# Edits to a minibinder against a GrpB family protein

The starting design is an 85-residue helical minibinder that lays its first helix against a strand and nearby loops of the target, a GrpB family protein from saccharomyceta. All structures and binding effects here are computed predictions, and none is measured.

Target sequence: MRILIEPHKREWEGQFAKVRGELQQILKGVPILSIEHVGSTSIPGLLAKPVLDIDIVATRDILASARAAMVSAGYTDIGERGVPDRYSFLQPGYDLEGFTGGEGEMGGMRRNTYVILEGSIALKNHRDLKRVLLQHDDLRDEYSEAKKRIAAREVQDGDEYCRGKNEVMLKILQRAGWIEAELDEVRKANE

Starting binder: SLRKAFPSKHASERFKYNYLKALKAHYRKRGKTSDEIRAIWKEGLKKLAEEASSLDEVKELVEKEAKELGPEFEKKVPKIFKDVQ

The predicted pose of the binder on its target:
Amino acid sequence: MRILIEPHKREWEGQFAKVRGELQQILKGVPILSIEHVGSTSIPGLLAKPVLDIDIVATRDILASARAAMVSAGYTDIGERGVPDRYSFLQPGYDLEGFTGGEGEMGGMRRNTYVILEGSIALKNHRDLKRVLLQHDDLRDEYSEAKKRIAAREVQDGDEYCRGKNEVMLKILQRAGWIEAELDEVRKANE
Amino acid sequence: SLRKAFPSKHASERFKYNYLKALKAHYRKRGKTSDEIRAIWKEGLKKLAEEASSLDEVKELVEKEAKELGPEFEKKVPKIFKDVQ
């Protein structure tokens, strides 16, 4: 299956706003801190797959309530997946093998949805990557080029092209002021 | 479907992820592409869905596969079954 990366589309902002409104209703009564558009679709001028990345920022005392609300709304809780303090959810109508034909108002645009703890390295990663990529055209272009190489299926030797993307990602975090100990946490989480 | 062998959809999807991660770690070292590894994973899930009716049976089949793949993969089996209850 071909991975399509696209130039940034202004409509992704509207798609995020729609999903955010739905999540606010789902999480009504759960005192989450914010719902944030992160990842490549949140960054004008960056090539991206048309898949939203969404962070629901929570504190530990309401984490269980936030996770339960997501499950009640038809999301599948697939846990941390090796990234501490970031809990991944599959949107209604999908499993890890792909579209399941499930119905519901929550179909919408493809999205990676996270409940993510305030103060976590994962949240710092998402926020700092976005901040740096918004500020630095050269790194944004370099990240777009790394994605093009990964999307080129004929030449994809998984490790080599994944390493190139990871190298750019770590370079971006270094620009954000991350120290080696913090970068090592990202390397371990990305295994 | 593999769902029937697990206590919930959440558990079965966590298993699918853990299993794929273990297969990636094993087969990337052996020169397989991401597409080839996903094909191996999907075939493995299909076989498990056909042959297992309980979590214990899934464990038995994965342990059998792990013996065939060698000791490095066998060390990953506990992680494959993390958080699948």

On helix 1, binder K9, H10, E13 and R14 meet the target strand at T76 to I78. Binder K16 pairs with the acidic target loop at D95 and E97, Y17 rests on target R81, and R28 forms a salt bridge with target D159. From helix 2, W41 covers target L96 and E97, and L45 also touches E97. Each mutant is made from the best design so far and compared with it.

1. E13→D + Y17→H. Binder E13 lies against target T76, L90 and D95 and hydrogen-bonds to the L96 backbone, while Y17 rests on target R81 and bonds to its backbone. The predicted outcome is a large loss of binding. No reliable placement emerges for the mutant. Both side chains are shorter and may fall short of their partners, but their effects cannot be separated.

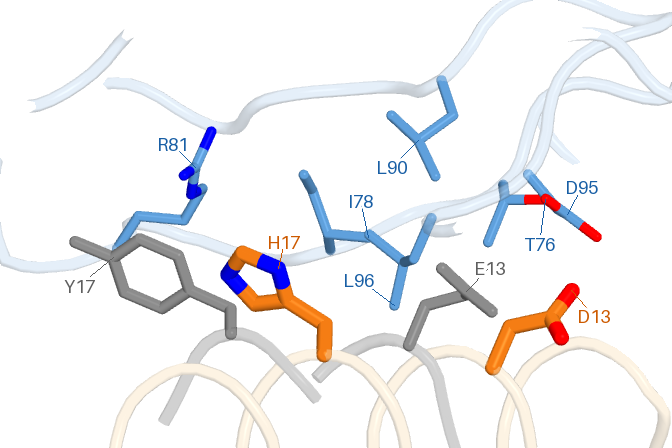
E13→D + Y17→H near target T76, R81, D95 and L96, with old side chains gray, new ones orange and target residues blue. Dashes in these pictures mark polar contacts in a single prediction; only those that persist from model to model count as bonds in the text.

2. W41→F + E68→K + V84→I. Binder W41 covers target L96 and E97, whereas E68 and V84 have no lasting contact with the target. Carrying these edits, the binder is predicted to interact far more weakly. Its position becomes uncertain. The smaller ring at 41 is the natural suspect, although the other edits could act through the fold.

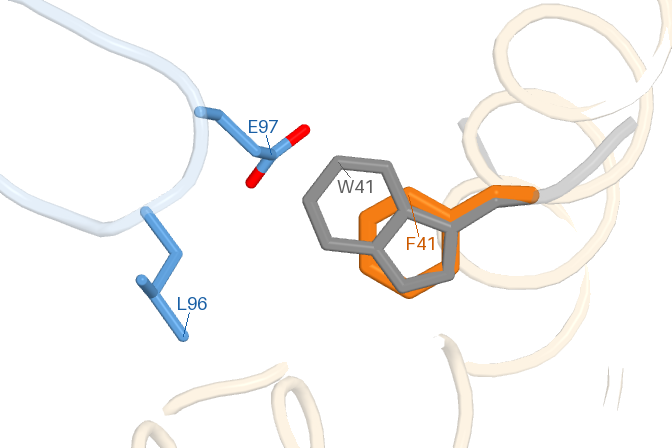
W41→F beside target L96 and E97, overlaid on the earlier pose.

3. K21→D + W41→K. Binder K21 only grazes target G82, and W41 sits on target L96 and E97. This pair is expected to hurt binding badly. No dependable complex is found. Lysine could in principle pair with E97, but it lacks the broad face that tryptophan offers L96. The charge reversal at 21 may also contribute.

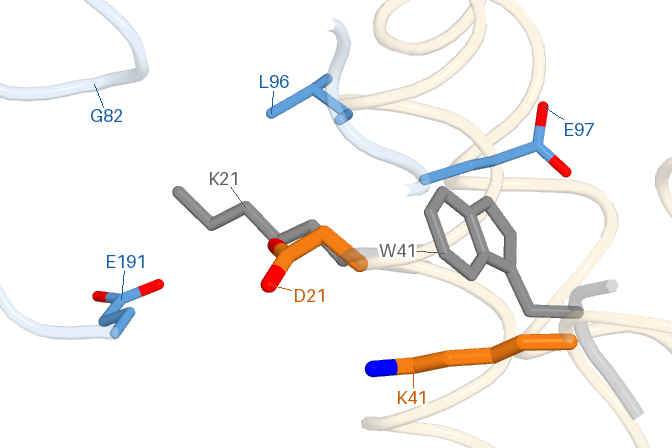
K21→D + W41→K with target G82, L96 and E97, overlaid on the earlier pose.

4. K21→M + A49→G. Binder K21 brushes target G82, and A49, in helix 2, makes no steady contact. In the prediction, these edits leave the binder holding the target more tightly, and both are carried forward. Neither new residue engages the target. Elsewhere, binder S34 comes to rest on target D157, and R28 moves near the similarly charged target R163. The contacts do not clearly explain the gain.

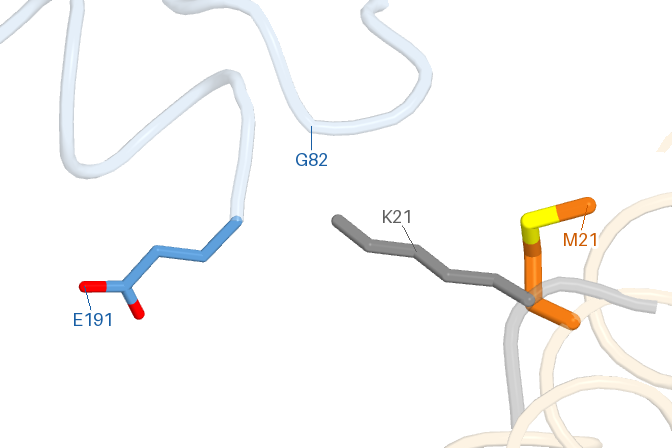
K21→M near target G82 and E191.

5. R14→K + K16→R. Binder R14 forms a salt bridge with target D77, bonds to its backbone and lies on I78, close to the positive R67. Binder K16 bridges to target D95 and E97. The expectation is that the swap greatly weakens binding. The mutant has no well-defined pose, even though both charges are preserved. Side-chain length and hydrogen-bond geometry therefore seem to matter at one or both sites.

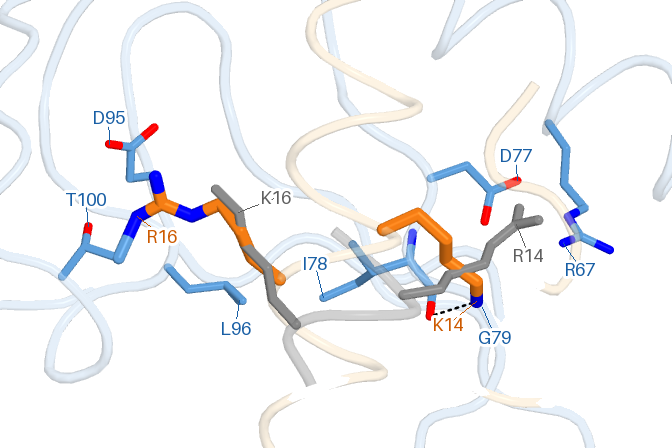
R14→K + K16→R with target R67, D77, I78 and D95.

6. K16→G + T33→I. Binder K16 pairs with target D95 and E97, and the loop residue T33 just reaches target Q156. The computed effect on affinity is strongly detrimental. The binder cannot be placed with confidence. Glycine removes the charge facing the acidic loop and tends to destabilize helices, making it the likelier cause.

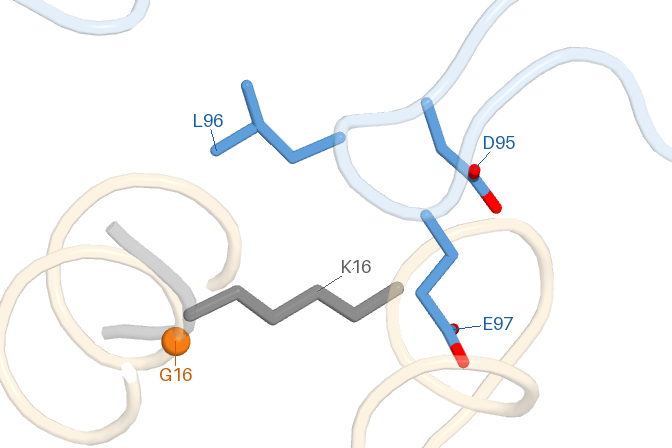
K16→G beside target D95, L96 and E97, overlaid on the earlier pose.

7. E13→K + Y17→R. Binder E13 bonds to the target L96 backbone while lying near D95, another acid, and Y17 rests on target R81. The modelled outcome is a large drop in binding. No trustworthy pose remains. Lysine might seem a better neighbor for D95, but it cannot accept a hydrogen bond as glutamate can. Arginine at 17 would also bring positive charge up to R81.

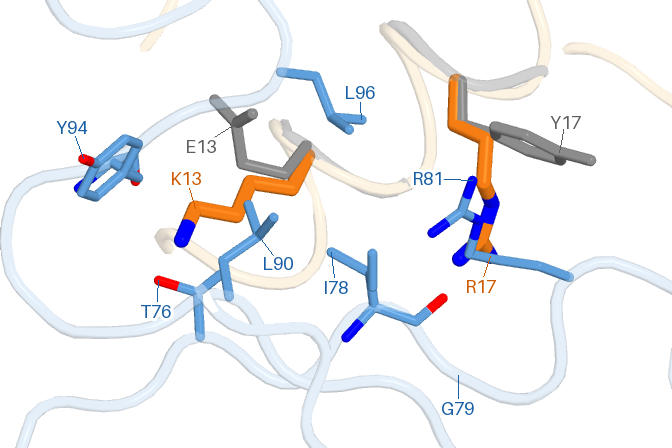
E13→K + Y17→R with target T76, R81 and L96, overlaid on the earlier pose.

8. Y17→W + S34→G + L48→I. Binder Y17 lies on target R81, S34 touches target D157, and L48 has no regular target partner. With these edits, the predicted interaction is stronger than that of the best design so far, and all three are kept. W17 still rests on R81, G34 only skims D157, and I48 stays out of the interface. The larger indole ring may suit arginine, which stacks well on aromatic faces, but no mutant isolates that edit.

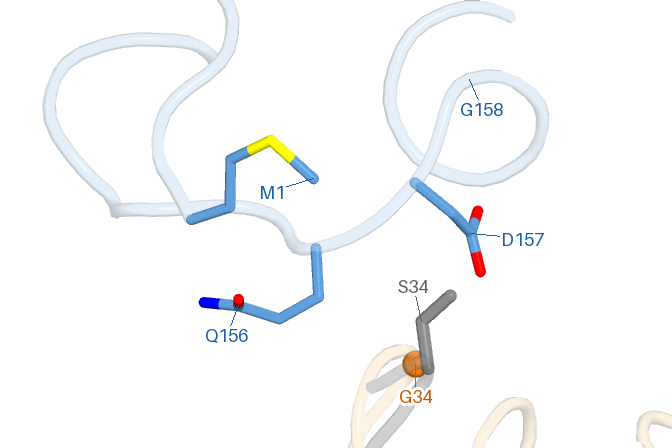
S34→G near target Q156, D157 and G158.

9. R28→Q + K42→E. Binder R28 now sits near target R163, without its original bridge to D159, and K42 lightly touches target E97. These edits are predicted to harm binding severely. The binder adopts a different pose, with Q28 grazing target G177 and I179 and E42 making no stable contact. Added negative charge near the acidic loop may help displace it, outweighing any relief of repulsion at 28.

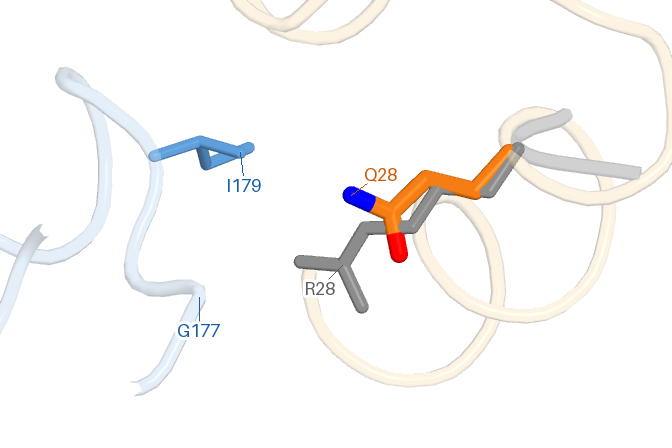
R28→Q near target G177 and I179, with the old binder overlaid on the new pose.

10. R14→F + R28→H. Binder R14 holds target D77 and lies on I78, while R28 neighbors target R163. The mutant is expected to bind much less tightly. F14 lies against target I78 and G79 but makes neither bond to D77, and H28 has no steady partner. Binder H10 loses its packing on target V71 and T76, while K9 gains a bond to the target Y94 backbone. Nonpolar contact appears a poor substitute for the hold on D77.

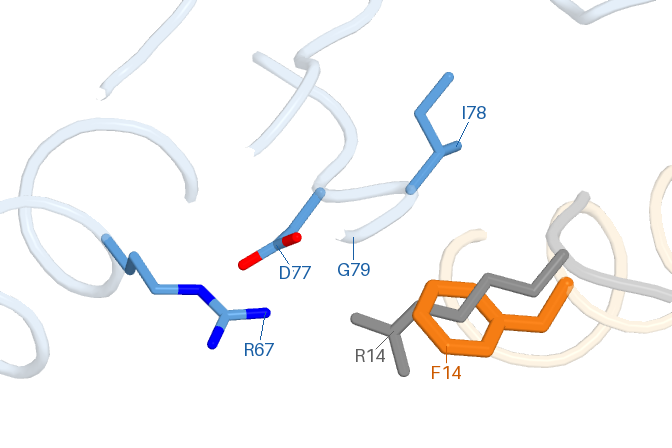
R14→F with target R67, D77, I78 and G79.

11. R14→V + K42→H. Binder R14 is paired with target D77, and K42 sits at the edge of target E97. The prediction is that this combination weakens binding. The pose shifts, and V14 keeps only the contact with target I78. H42 packs against and hydrogen-bonds to E97, and binder K9 gains bonds to target T76 and the Y94 backbone, while H10 slips off target V71 and T76. The new bonds may partly offset the loss at D77.

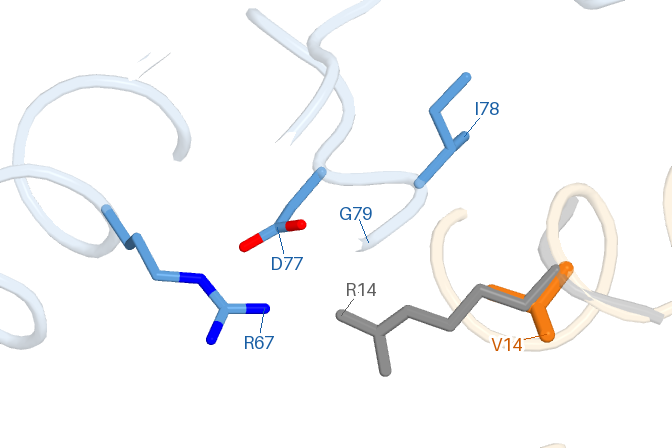
R14→V with target R67, D77, I78 and G79.

12. H10→S + N18→H. Binder H10 lies on target V71 and T76 and bonds to the D77 backbone, while N18 makes no consistent contact. The computed effect on affinity is beneficial, and both edits are retained. S10 keeps the backbone bond and sits against D77, and H18 has no steady partner. Binder K9 gains bonds to target T76 and the Y94 backbone, although E13 leaves target L90. The small serine may let the helix settle so that K9 engages while R14 still holds D77, though H18 could share the credit.

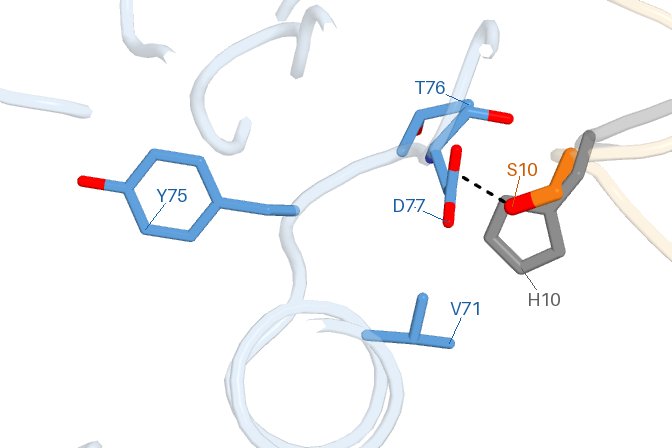
H10→S with target V71, T76 and D77.

13. W17→F + R38→N + I48→L. Binder W17 rests on target R81, R38 now forms salt bridges with target D157 and D159, and I48 is outside the interface. The predicted result is a major loss of binding. The mutant finds no convincing position. Asparagine cannot supply the charge for the two aspartates, and phenylalanine offers R81 less surface, so either could be responsible.

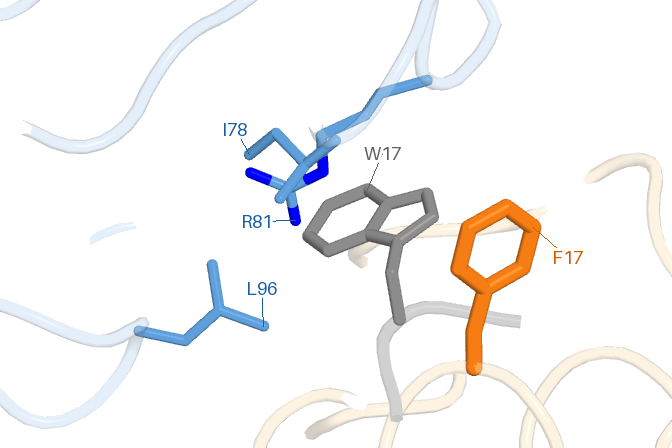
W17→F with target I78, R81 and L96.

14. R28→E + G34→H + W41→Y. Binder R28 is near target R163, G34 skims target D157, and W41 covers target L96 and E97. Carrying these edits, the binder forms a weaker modelled interaction. E28 finds no salt bridge with R163, and H34 only brushes target Q156 and D157. Y41 hydrogen-bonds to E97 but gives up the packing. Binder L45 also loses E97, and E13 ends up near that acid. A polar bond seemingly cannot replace the cover that tryptophan provides.

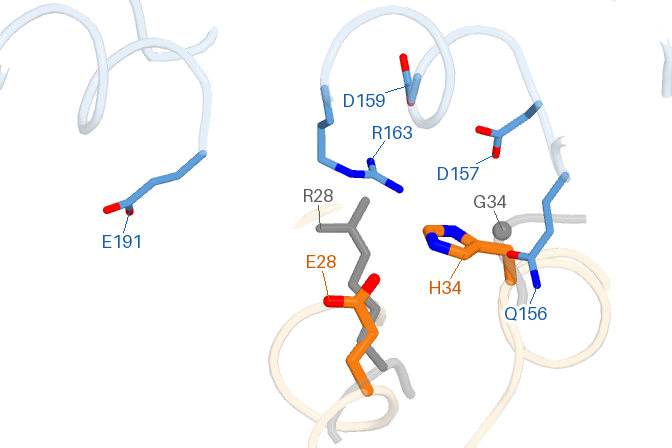
R28→E + G34→H with target Q156, D157, D159 and R163.

15. W17→F + L45→K. Binder W17 lies on target R81, and L45 packs against target E97. The pair is predicted to damage binding substantially. No reliable pose results, despite placing a positive charge near E97. Phenylalanine at 17 again accompanies a large loss, which casts suspicion on it, but removing the leucine beside W41 may also be costly.

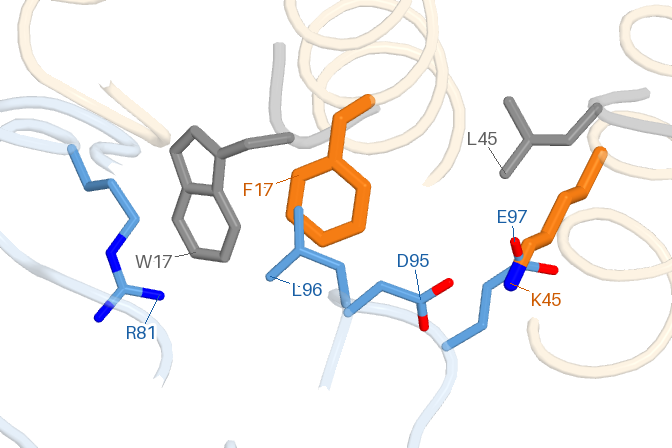
W17→F + L45→K with target R81, L96 and E97, overlaid on the earlier pose.

16. K9→E + E13→D. Binder K9 lies on target T76 and bonds to it and to the Y94 backbone. Binder E13 touches target T76 and D95 and bonds to the L96 backbone. In the model, the edits leave the binder holding the target far less tightly. Its placement is unresolved. Glutamate cannot donate hydrogen bonds as lysine does, and aspartate may be too short to reach L96, as suspected in the first mutant.

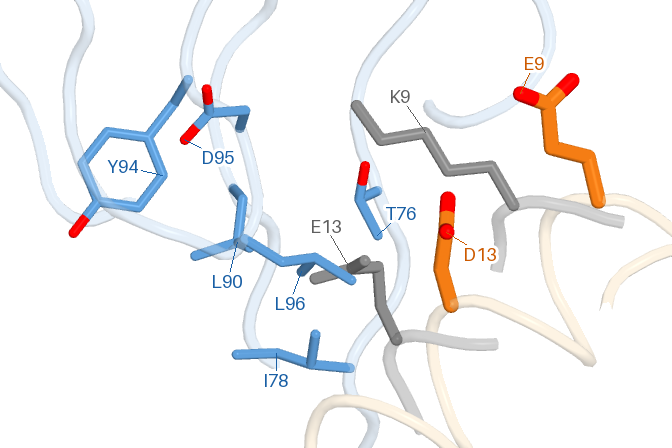
K9→E + E13→D with target T76, Y94, D95 and L96.

17. T33→R + R38→G. Binder T33 now has no steady target contact, while R38 bridges to target D157 and D159. These edits are expected to weaken binding sharply. No credible pose is obtained. Glycine removes those salt bridges and may loosen helix 2, and an arginine in the nearby loop apparently does not compensate.

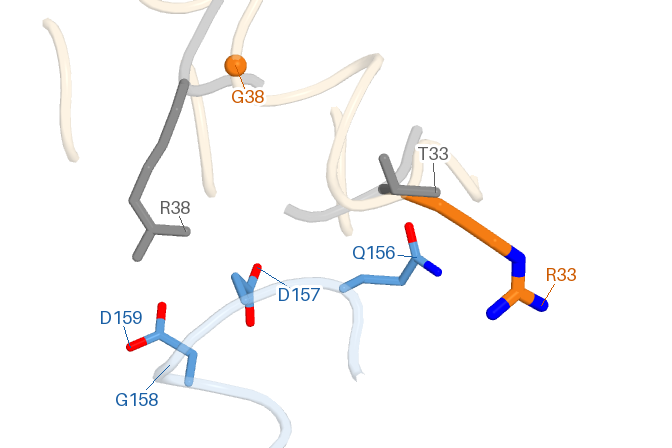
T33→R + R38→G with target Q156, D157 and D159, overlaid on the earlier pose.

The best design overall is mutant 12, which carries H10→S + Y17→W + N18→H + K21→M + S34→G + L48→I + A49→G. It is predicted to bind far better than the starting design, and its interface is modelled with confidence.

Final binder: SLRKAFPSKSASERFKWHYLMALKAHYRKRGKTGDEIRAIWKEGLKKIGEEASSLDEVKELVEKEAKELGPEFEKKVPKIFKDVQ

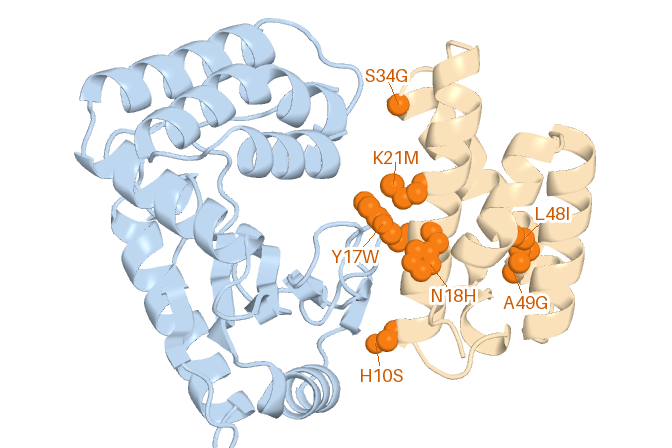
The final complex, with the target pale blue, the binder pale orange and side chains that differ from the start shown as orange spheres.

Because every mutant combines edits, the preferences at single positions are inferences. Along the target strand, the predictions favor binder lysine at 9 for T76 and the Y94 backbone, a small polar residue at 10 against D77, and arginine at 14 for D77 and I78. They also favor glutamate at 13, which reaches the target L96 backbone despite the nearby D95.

The target's acidic patches are best met by positive side chains: binder K16 for D95 and E97, K24 for D159, and R38 for D157 and D159. Broad packing surfaces complete the interface, with binder W17 on target R81, W41 on L96 and E97, and L45 on E97.

The predictions disfavor smaller rings at binder positions 17 and 41, nonpolar residues at 14, and removal of the charges at 16 and 38. Even conservative swaps at 13, 14 and 16 accompany large predicted losses. Nearby like charges are not sufficient grounds for an edit, since every mutant replacing binder E13, R14 or R28 is predicted to bind less well.